A site built from a helix and the exposed edge of a β-strand poses a double chemical problem: a partner has to satisfy the strand's backbone hydrogen-bonding groups while fitting side chains against the helix beside it. The target here, a Roadblock/LAMTOR2 domain-containing protein from a Candidatus Lokiarchaeota archaeon, presented such a site to a 71-residue minibinder.

Target sequence: MNEKNLSDPSNIDRLSQIIQSLKEKANLSGIILSYRDGRTIVKEIEGVHQIDQFIPLIASALRSAEDLGITVNGSTLHKIIAQLENFSIMILKCSSKDVFLTLIINEASNLKPILENYEELSKKIAKHIEI

Starting binder: MIILFYFSNVTEVNLEFVKKIARKYRPLLGLSPDAPVEVALRDGTLYILFDEDGSEESLKEIAEELFERYN

Predicted starting complex, target first:
């Protein structure tokens, strides 16, 4: 049991504040920060019906996209978009760490606050992720 | 259901090869194995579109719309 705790409570609190602010600014139905395998780091989700049914899709999509990126000579996955009947999902890679930001989007959402300066946002998030 | 993958920093790729390989991933995304996949390269961005029932022509129109909307 010599593994250092990679989830410092102070970092978790700050990450939660970051994603809550993003959810409010972009008027999202939800936002999830996760590892590549789908394990949640932090999340803020409001009443999205049956979101648990779509969590496996997120992991499958990430795996498929990373495999395809290897096939396309080391292409860098930038984002994944899933458009469903009642909402959309956008998955963004945080460039310096192996973590992913999932946005649950409704028709009232405005992604500009997130996408406009995403590199800077990605660095802010990565600052609180322990290796 | 429509799923779109965006890859950056793509300089050169065989689009027909990518279509063939990407089609293998349709079942992993919960989609029928029997429909095509649309692939396009624009300004260093490769996008791969999966649609539940799309024809090749409809997929091109959908890909262009989504590219403008989310890119």
């Amino acid at each position: 049991m010599n593994e250092k705790n990679l989830s410092d409570p102070s970092n978790i609190d700050r990450l939660s504040q970051i994603i809550q602010s993003l959810k409010e600014k972009a008027n999202l139905s939800g936002i999830i920060l996760s590892y590549r395998d789908g394990r949640t780091i932090v999340k803020e989700i409001e009443g999205v019906h049956q979101i648990d049914q779509f969590i496996p899709l997120i992991a499958s999509a990430l795996r498929s996209a990373e495999d395809l990126g290897i096939t396309v000579n080391g292409s860098t996955l930038h984002k994944i978009i899933a458009q469903l009947e009642n909402f959309s999902i956008m998955i963004l890679k945080c460039s310096s760490k192996d973590v992913f930001l999932t946005l649950i989007i409704n028709e009232a959402s405005n992604l500009k606050p997130i996408l406009e300066n995403y590199e800077e946002l990605s660095k802010k998030i990565a600052k609180h992720i322990e290796i | 259901m429509i799923i779109l993958f965006y890859f950056s920093n793509v300089t050169e790729v065989n689009l027909e090869f990518v279509k063939k390989i990407a089609r293998k991933y349709r079942p992993l995304l919960g989609l029928s194995p029997d429909a095509p996949v649309e692939v396009a390269l624009r300004d260093g961005t490769l996008y791969i579109l999966f649609d539940e029932d799309g024809s090749e022509e409809s997929l091109k129109e959908i890909a262009e719309e989504l590219f403008e909307r989310y890119n």

All structures and binding effects described here were predicted by a model, and none is an experimental finding. Each design was made from the best so far, called the reference, and compared with it. Substitutions always refer to the binder.

## Design 1: F5H/R69D

In the binder's first strand, F5 lay against target A61, S64, A65, L68 and I80, while R69, in its second helix, grazed target Q83. With F5H/R69D, the binder was expected to bind less tightly. H5 formed a hydrogen bond to target S64 but lost L68, and D69 had no lasting contact. A smaller, polar ring probably suited this largely nonpolar patch poorly, although the charge reversal may have contributed.

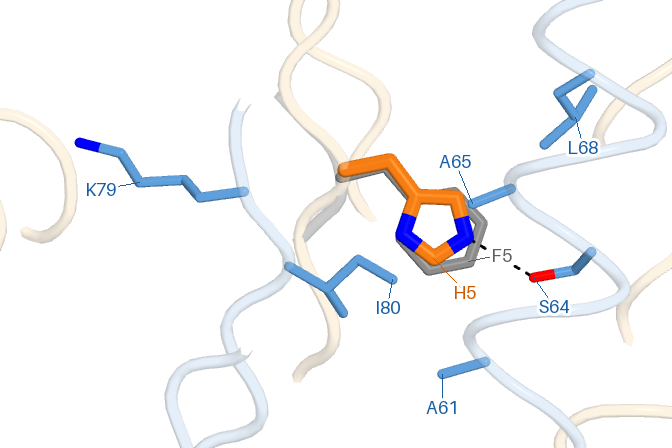
F5H, with the old side chain in gray, the new in orange, and target residues including S64, L68 and I80 in blue. Each close-up shows one of several predicted models, with close polar atoms joined by dashes; only those that persist from model to model count as bonds in the text.

## Design 2: M1R/F7Y

The binder's terminal M1 touched target L57 and L84, and its strand residue F7 sat among target A65, L68, G69 and S75 to L77. The M1R/F7Y mutant was predicted to bind about as well as the reference, and was not kept. R1 retained methionine's partners, while Y7 gave up target L68 and hydrogen-bonded to the backbone of A65. The gain and loss may have cancelled.

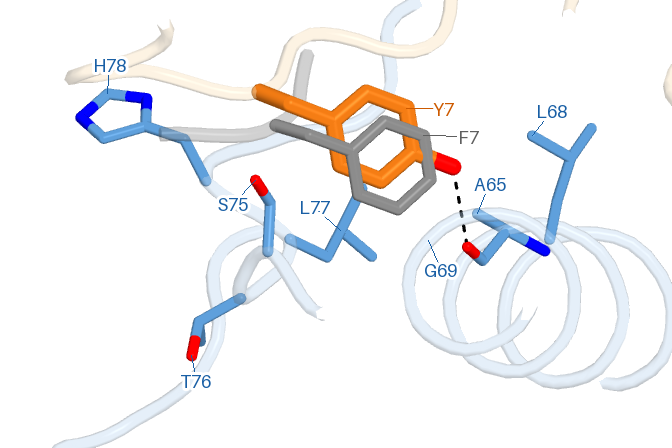
F7Y among target A65, L68, G69 and L77.

## Design 3: I2N/F5W/F7V

These substitutions all fell in the first strand, where I2 paired its backbone with target Q83, and F5 and F7 shared target A65 and L68. The computed result for I2N/F5W/F7V was far weaker binding. The binder could not be placed reliably, so no new contacts could be read. Crowding at position 5 and a cavity at position 7 were plausible causes, but could not be separated from I2N.

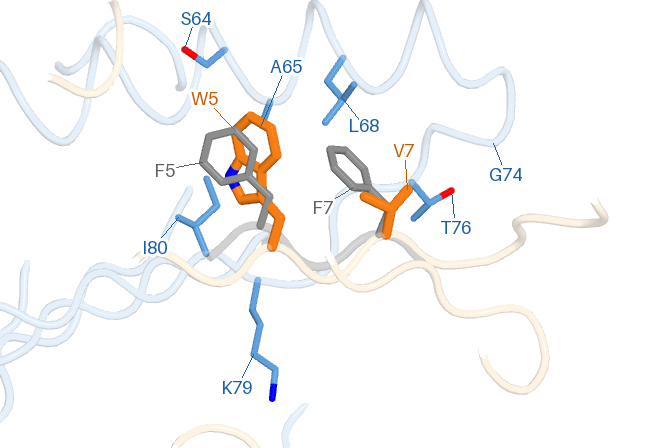
F5W and F7V with target A65, L68 and I80.

## Design 4: M1S/I2A/S8G

M1 rested on target L57 and L84, while I2 and S8 tied the ends of the first strand to target Q83 and T76. With M1S/I2A/S8G, a looser complex was expected. The backbone pairing survived, but S1 only brushed the target and G8 lacked serine's additional hydrogen bond to the target T76 backbone. These losses, together with glycine's flexibility, may have loosened the strand ends.

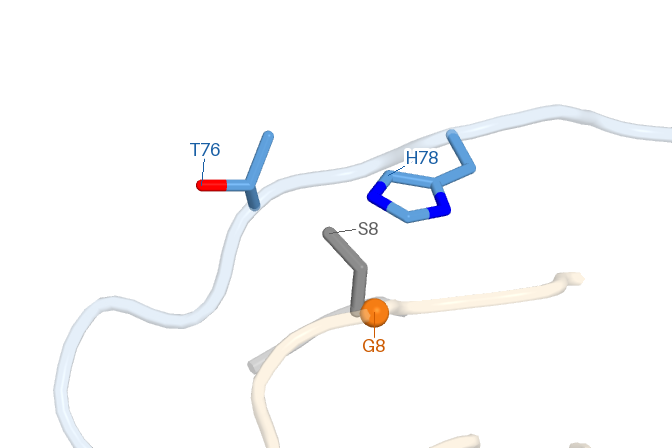
S8G beside target T76 and H78.

## Design 5: F7Y/Y25K

F7 lay between the target's helix and strand, and Y25, in the binder's first helix, covered target S64, D67 and L68. The F7Y/Y25K mutant was predicted to bind much as the reference did, and was set aside. Y7 again traded target L68 for a hydrogen bond to A65, while K25 added a salt bridge to target D67. The cost of stripping water from the charges may have offset their attraction.

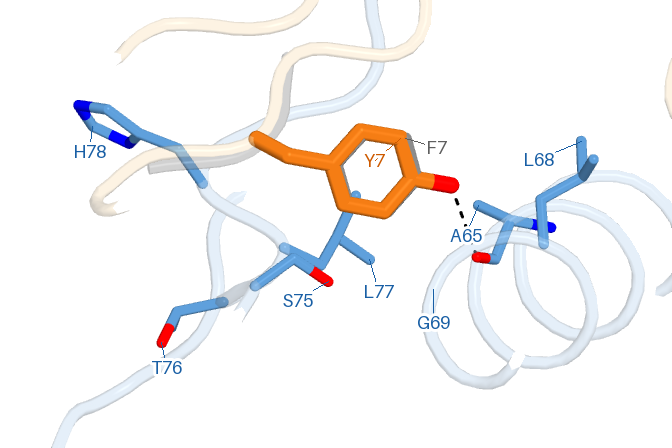
F7Y with target A65, L68 and S75 to H78.

## Design 6: A22G/F50Y

A22, in the first helix, touched target L68, which F50, in the third strand, scarcely reached. For A22G/F50Y, the computation gave weaker binding. G22 all but lost the contact, and Y50 did not make it up. Glycine removes a methyl group and tends to destabilize helices, and the new hydroxyl may have been unwelcome in nonpolar surroundings. Either could have been responsible.

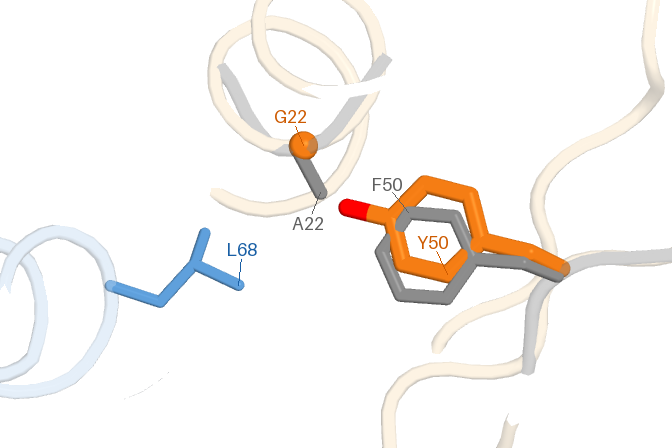
A22G and F50Y near target L68.

## Design 7: I2W/F50N/Y70M

I2 paired with target Q83, and F50 skimmed target L68. Y70, in the second helix, lay on target I81 and M90 and hydrogen-bonded through its backbone to K79. With I2W/F50N/Y70M, the binder was expected to bind much less tightly. W2 spread over target I81 to Q83, but N50 made no stable contact and M70 kept only target I81. The added surface apparently could not compensate, perhaps because asparagine also disturbed the binder's core.

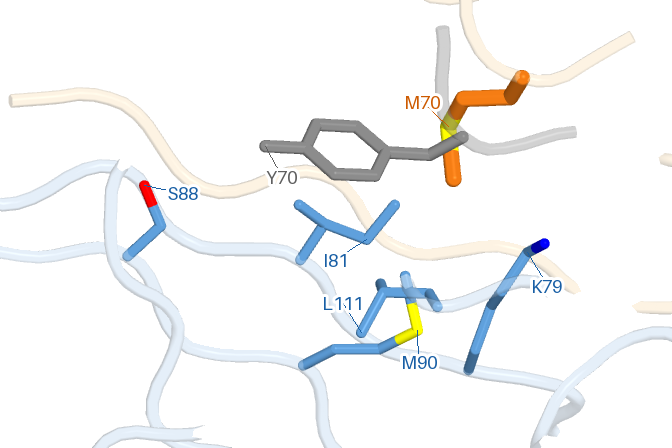
Y70M with target K79, I81 and M90.

## Design 8: Y6L/S8K/F50W

In the first strand, Y6 paired with target H78 and K79 and leaned on K79 and I81, while S8 hydrogen-bonded to target T76. F50 still fell just short of target L68. The Y6L/S8K/F50W mutant was predicted to bind more avidly and became the reference.

The backbone pairing held, L6 and K8 both met target H78, and W50 reached target L68. Elsewhere, binder I21 also settled on that leucine, and binder Y25 hydrogen-bonded to target D67. Fuller coverage of the target's histidine and leucine was a likely explanation, though no single substitution could be credited.

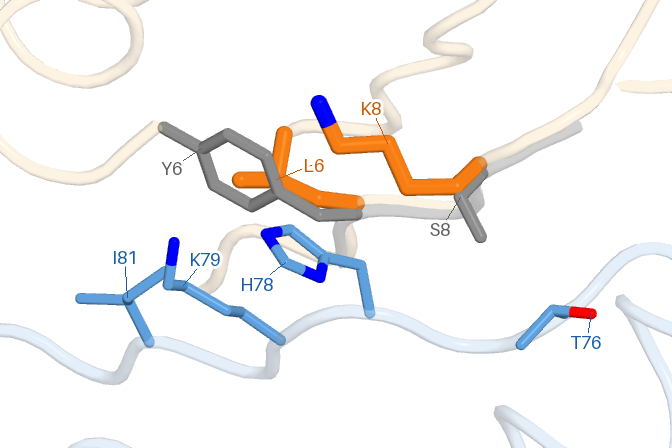
Y6L and S8K along target T76, H78, K79 and I81.

## Design 9: N71L

The binder's last residue, N71, made only glancing contact with target K79. Computed binding for N71L was weaker. L71 found no steady partner and no other contact changed, so the interface offered little explanation. A nonpolar side chain may simply have been unfavorable at a chain end facing water.

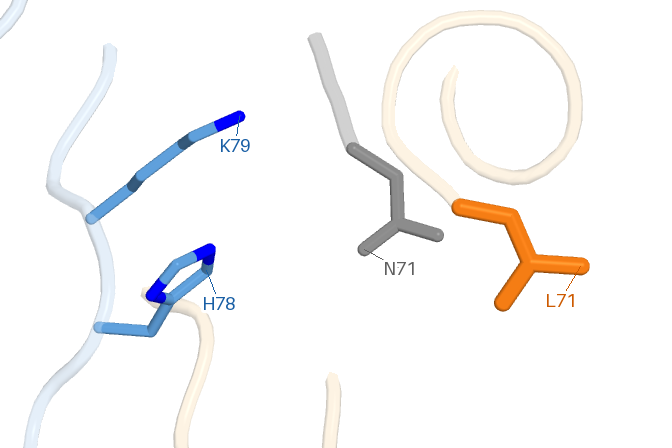
N71L near target H78 and K79.

## Design 10: L4G/F7N

L4 met target I81 through both backbone and side chain, and F7 reached from target A65 and L68 across to L77. With L4G/F7N, far looser binding was expected. G4 kept only its backbone pairing. N7 hydrogen-bonded to target S75 but no longer touched the helix, and binder F5 lost target L68 as well. Hydrogen bonds seemed unable to replace the nonpolar surface removed at these positions.

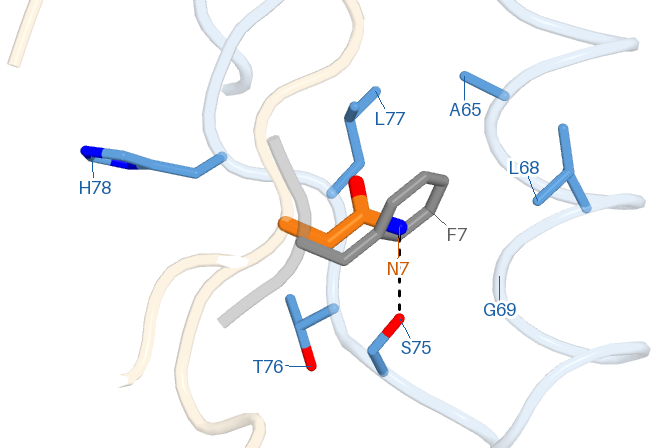
F7N among target A65, L68, S75 and T76.

## Design 11: L6M/L46A/R69H

L6 lay on target H78 and K79, L46 in the third strand touched target V72, and R69 grazed target Q83. The L6M/L46A/R69H mutant was predicted to bind about as avidly as the reference, which stayed in place. M6 reproduced leucine's contacts, while A46 and H69 made little or none. Binder V10 and V18 gained contact with target V72 and T71, respectively, possibly making up for the shortened side chain.

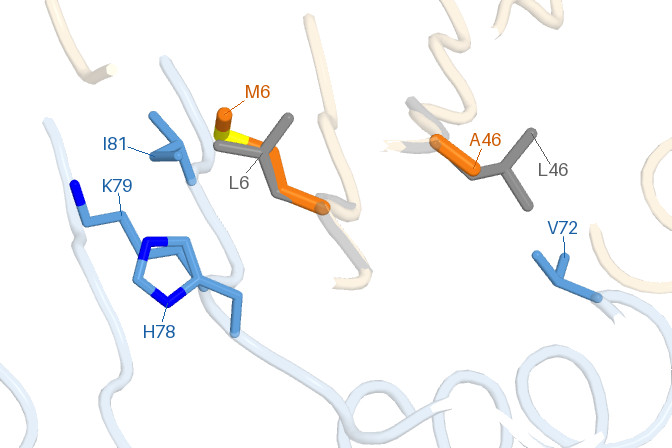
L6M and L46A with target V72, H78 and K79.

## Design 12: L46V

L46, which rested on V72 in the loop after the target's helix, was now changed alone. The computation gave tighter binding for L46V, and the substitution was carried forward. V46 still touched target V72, now joined by binder F7 and V10, although F7 drew away from target S75 and T76. Binder V18 also gained target T71. Valine, which favors β-strands, may have let its neighbors close in while keeping a contact that alanine was too short to hold.

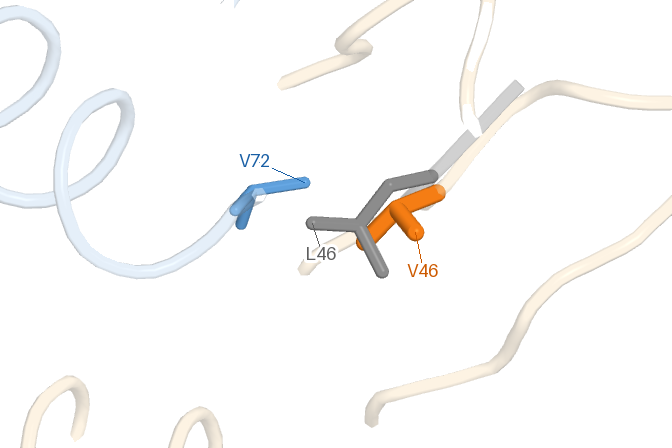
L46V beside target V72.

## Design 13: F17Y/L28A/W50F

In the first helix, F17 touched target T71 and L28 touched target S60 and R63, while W50 met target L68. With F17Y/L28A/W50F, the binder was expected to hold the target less tightly. Y17 kept its partner, but A28 offered only a backbone hydrogen bond to target S60, and both F50 and binder I21 lost target L68. Thinner packing along the target's helix was the probable cause.

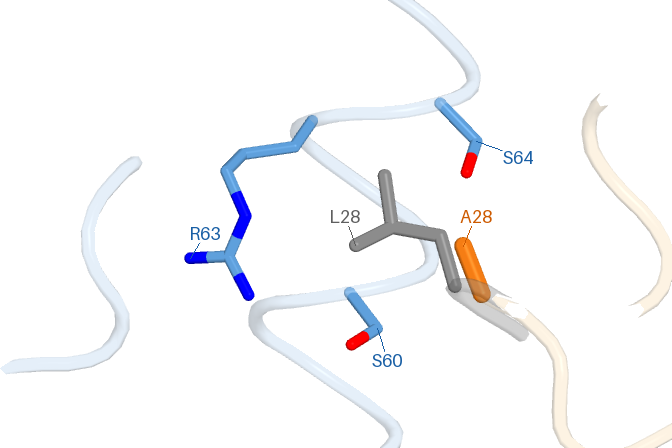
L28A facing target S60, R63 and S64.

## Design 14: Y70F

This substitution removed only the hydroxyl of Y70, which lay on target I81 and M90. The Y70F mutant was predicted to bind less avidly than the reference. Yet F70 kept the earlier contacts and added target S88, I105 and L111, so the contacts did not account for the result. The hydroxyl may have favored a partly solvated position for the ring.

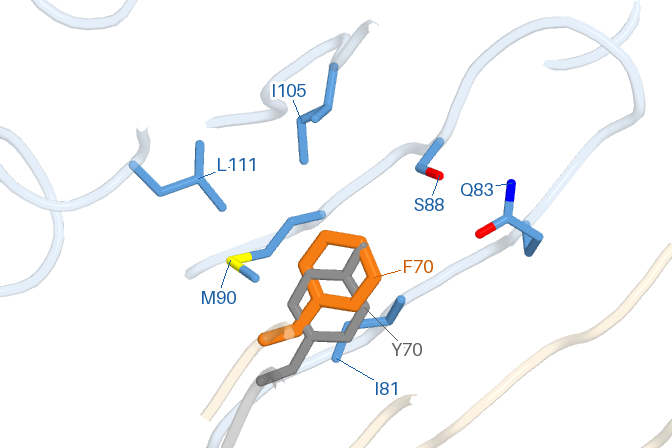
Y70F among target I81, S88, M90, I105 and L111.

## Design 15: I2Q/L66D

I2 paired its backbone with target Q83, which L66, in the second helix, touched only lightly. The computed effect of I2Q/L66D was weaker binding. The contacts were essentially unchanged, so the cause may have lain within the binder, since aspartate is a poor helix former and a poor replacement for a nonpolar side chain.

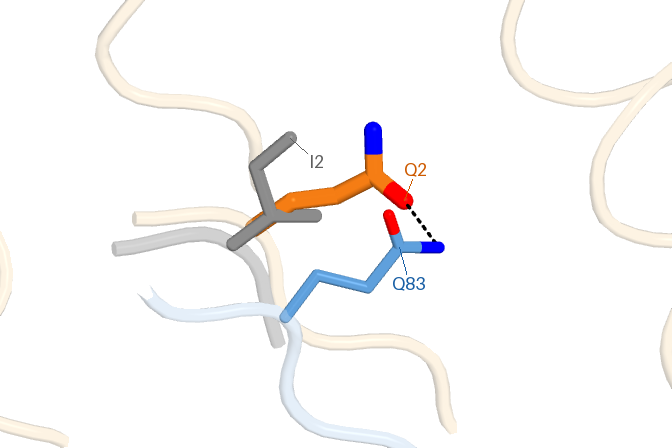
I2Q opposite target Q83.

## Design 16: L4F/Y25K

L4 lay on target I81, while Y25 covered target S64, D67 and L68 and hydrogen-bonded to D67. With L4F/Y25K, the binder was expected to bind more tightly, and both substitutions entered the reference. F4 kept its backbone and side-chain contacts with target I81, and K25 left target L68 but formed a salt bridge with D67.

Because Y25K had brought no net gain alongside F7Y, the larger ring at position 4 may have mattered. The two backgrounds differed, however, so the credit remained uncertain.

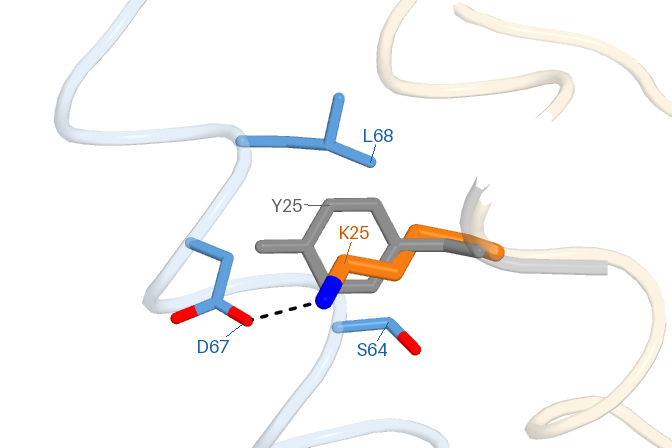
Y25K with target S64, D67 and L68.

## Design 17: F5W/L6M/N9T

F5 occupied the patch around target A61, A65, L68 and I80, L6 rested on target H78, and the loop residue N9 skimmed target G74 to T76. The F5W/L6M/N9T mutant was predicted to bind far less avidly. T9 gained a hydrogen bond to target S75, but W5 lost target A61, and binder V10 and V18 lost target V72 and T71. Since methionine had appeared tolerable at position 6, the likeliest inference was that the bulky indole shifted the interface.

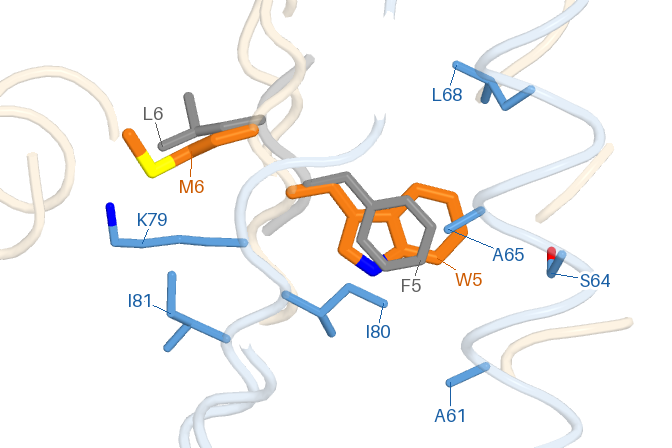
F5W and L6M with target A61, L68, K79 and I80.

## Design 18: E12T/W50R

The loop residue E12 made a backbone hydrogen bond with target N73, and W50 lay against target L68. For E12T/W50R, the computation gave much weaker binding. No dependable arrangement of the complex emerged. Burying arginine's charge beside a leucine was a plausible cause, although threonine might also have distorted the loop.

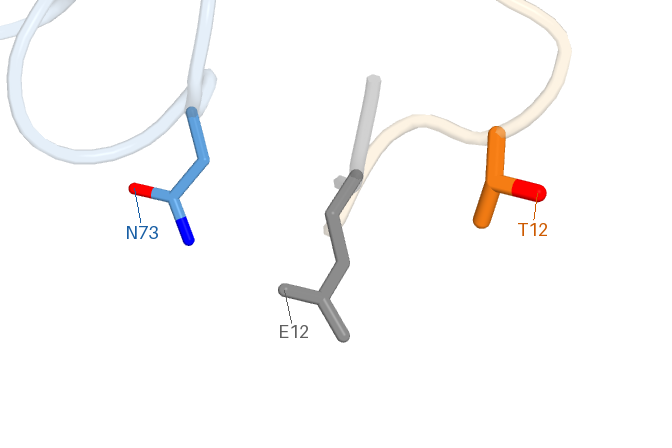
E12T near target N73, with the variant laid onto the reference's pose.

## What the site asked of a binder

The best design overall was design 16, which carried L4F/Y6L/S8K/Y25K/L46V/F50W. It was predicted to bind far more tightly than the starting binder, and its interface was modelled with confidence.

Final binder: MIIFFLFKNVTEVNLEFVKKIARKKRPLLGLSPDAPVEVALRDGTVYILWDEDGSEESLKEIAEELFERYN

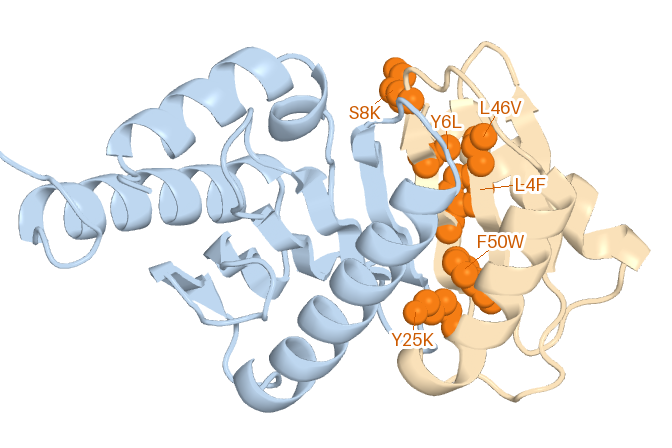
The whole final complex, with the target in pale blue, the binder in pale orange and the side chains that differ from the start as orange spheres.

The predictions favored a binder whose first strand paired with the target's edge from T76 to Q83, with the following loop hydrogen-bonded to target N73. On that framework, phenylalanines at binder positions 5 and 7 filled the space between the target's helix and strand, and tyrosine appeared acceptable at 7. The strand's other face did best with phenylalanine at 4 over target I81, and with leucine at 6 and lysine at 8 around target H78.

Along the target's helix and loop, the favored binder residues were tryptophan at 50 against L68, valine at 46 against V72, leucine at 28 against S60 and R63, and lysine at 25 opposite D67. At the binder's end, tyrosine was preferred to phenylalanine at 70, and asparagine to leucine at 71. Only the preferences at 46, 70 and 71 rested on single substitutions.

The predictions disfavored designs with histidine or tryptophan at 5, small side chains at 7, asparagine or arginine at 50, aspartate in the second helix, or glycine in the contacting strand and helix. Extra contacts and hydrogen bonds did not by themselves improve predicted binding, which was best where intact backbone pairing was flanked by nonpolar side chains sized to their places.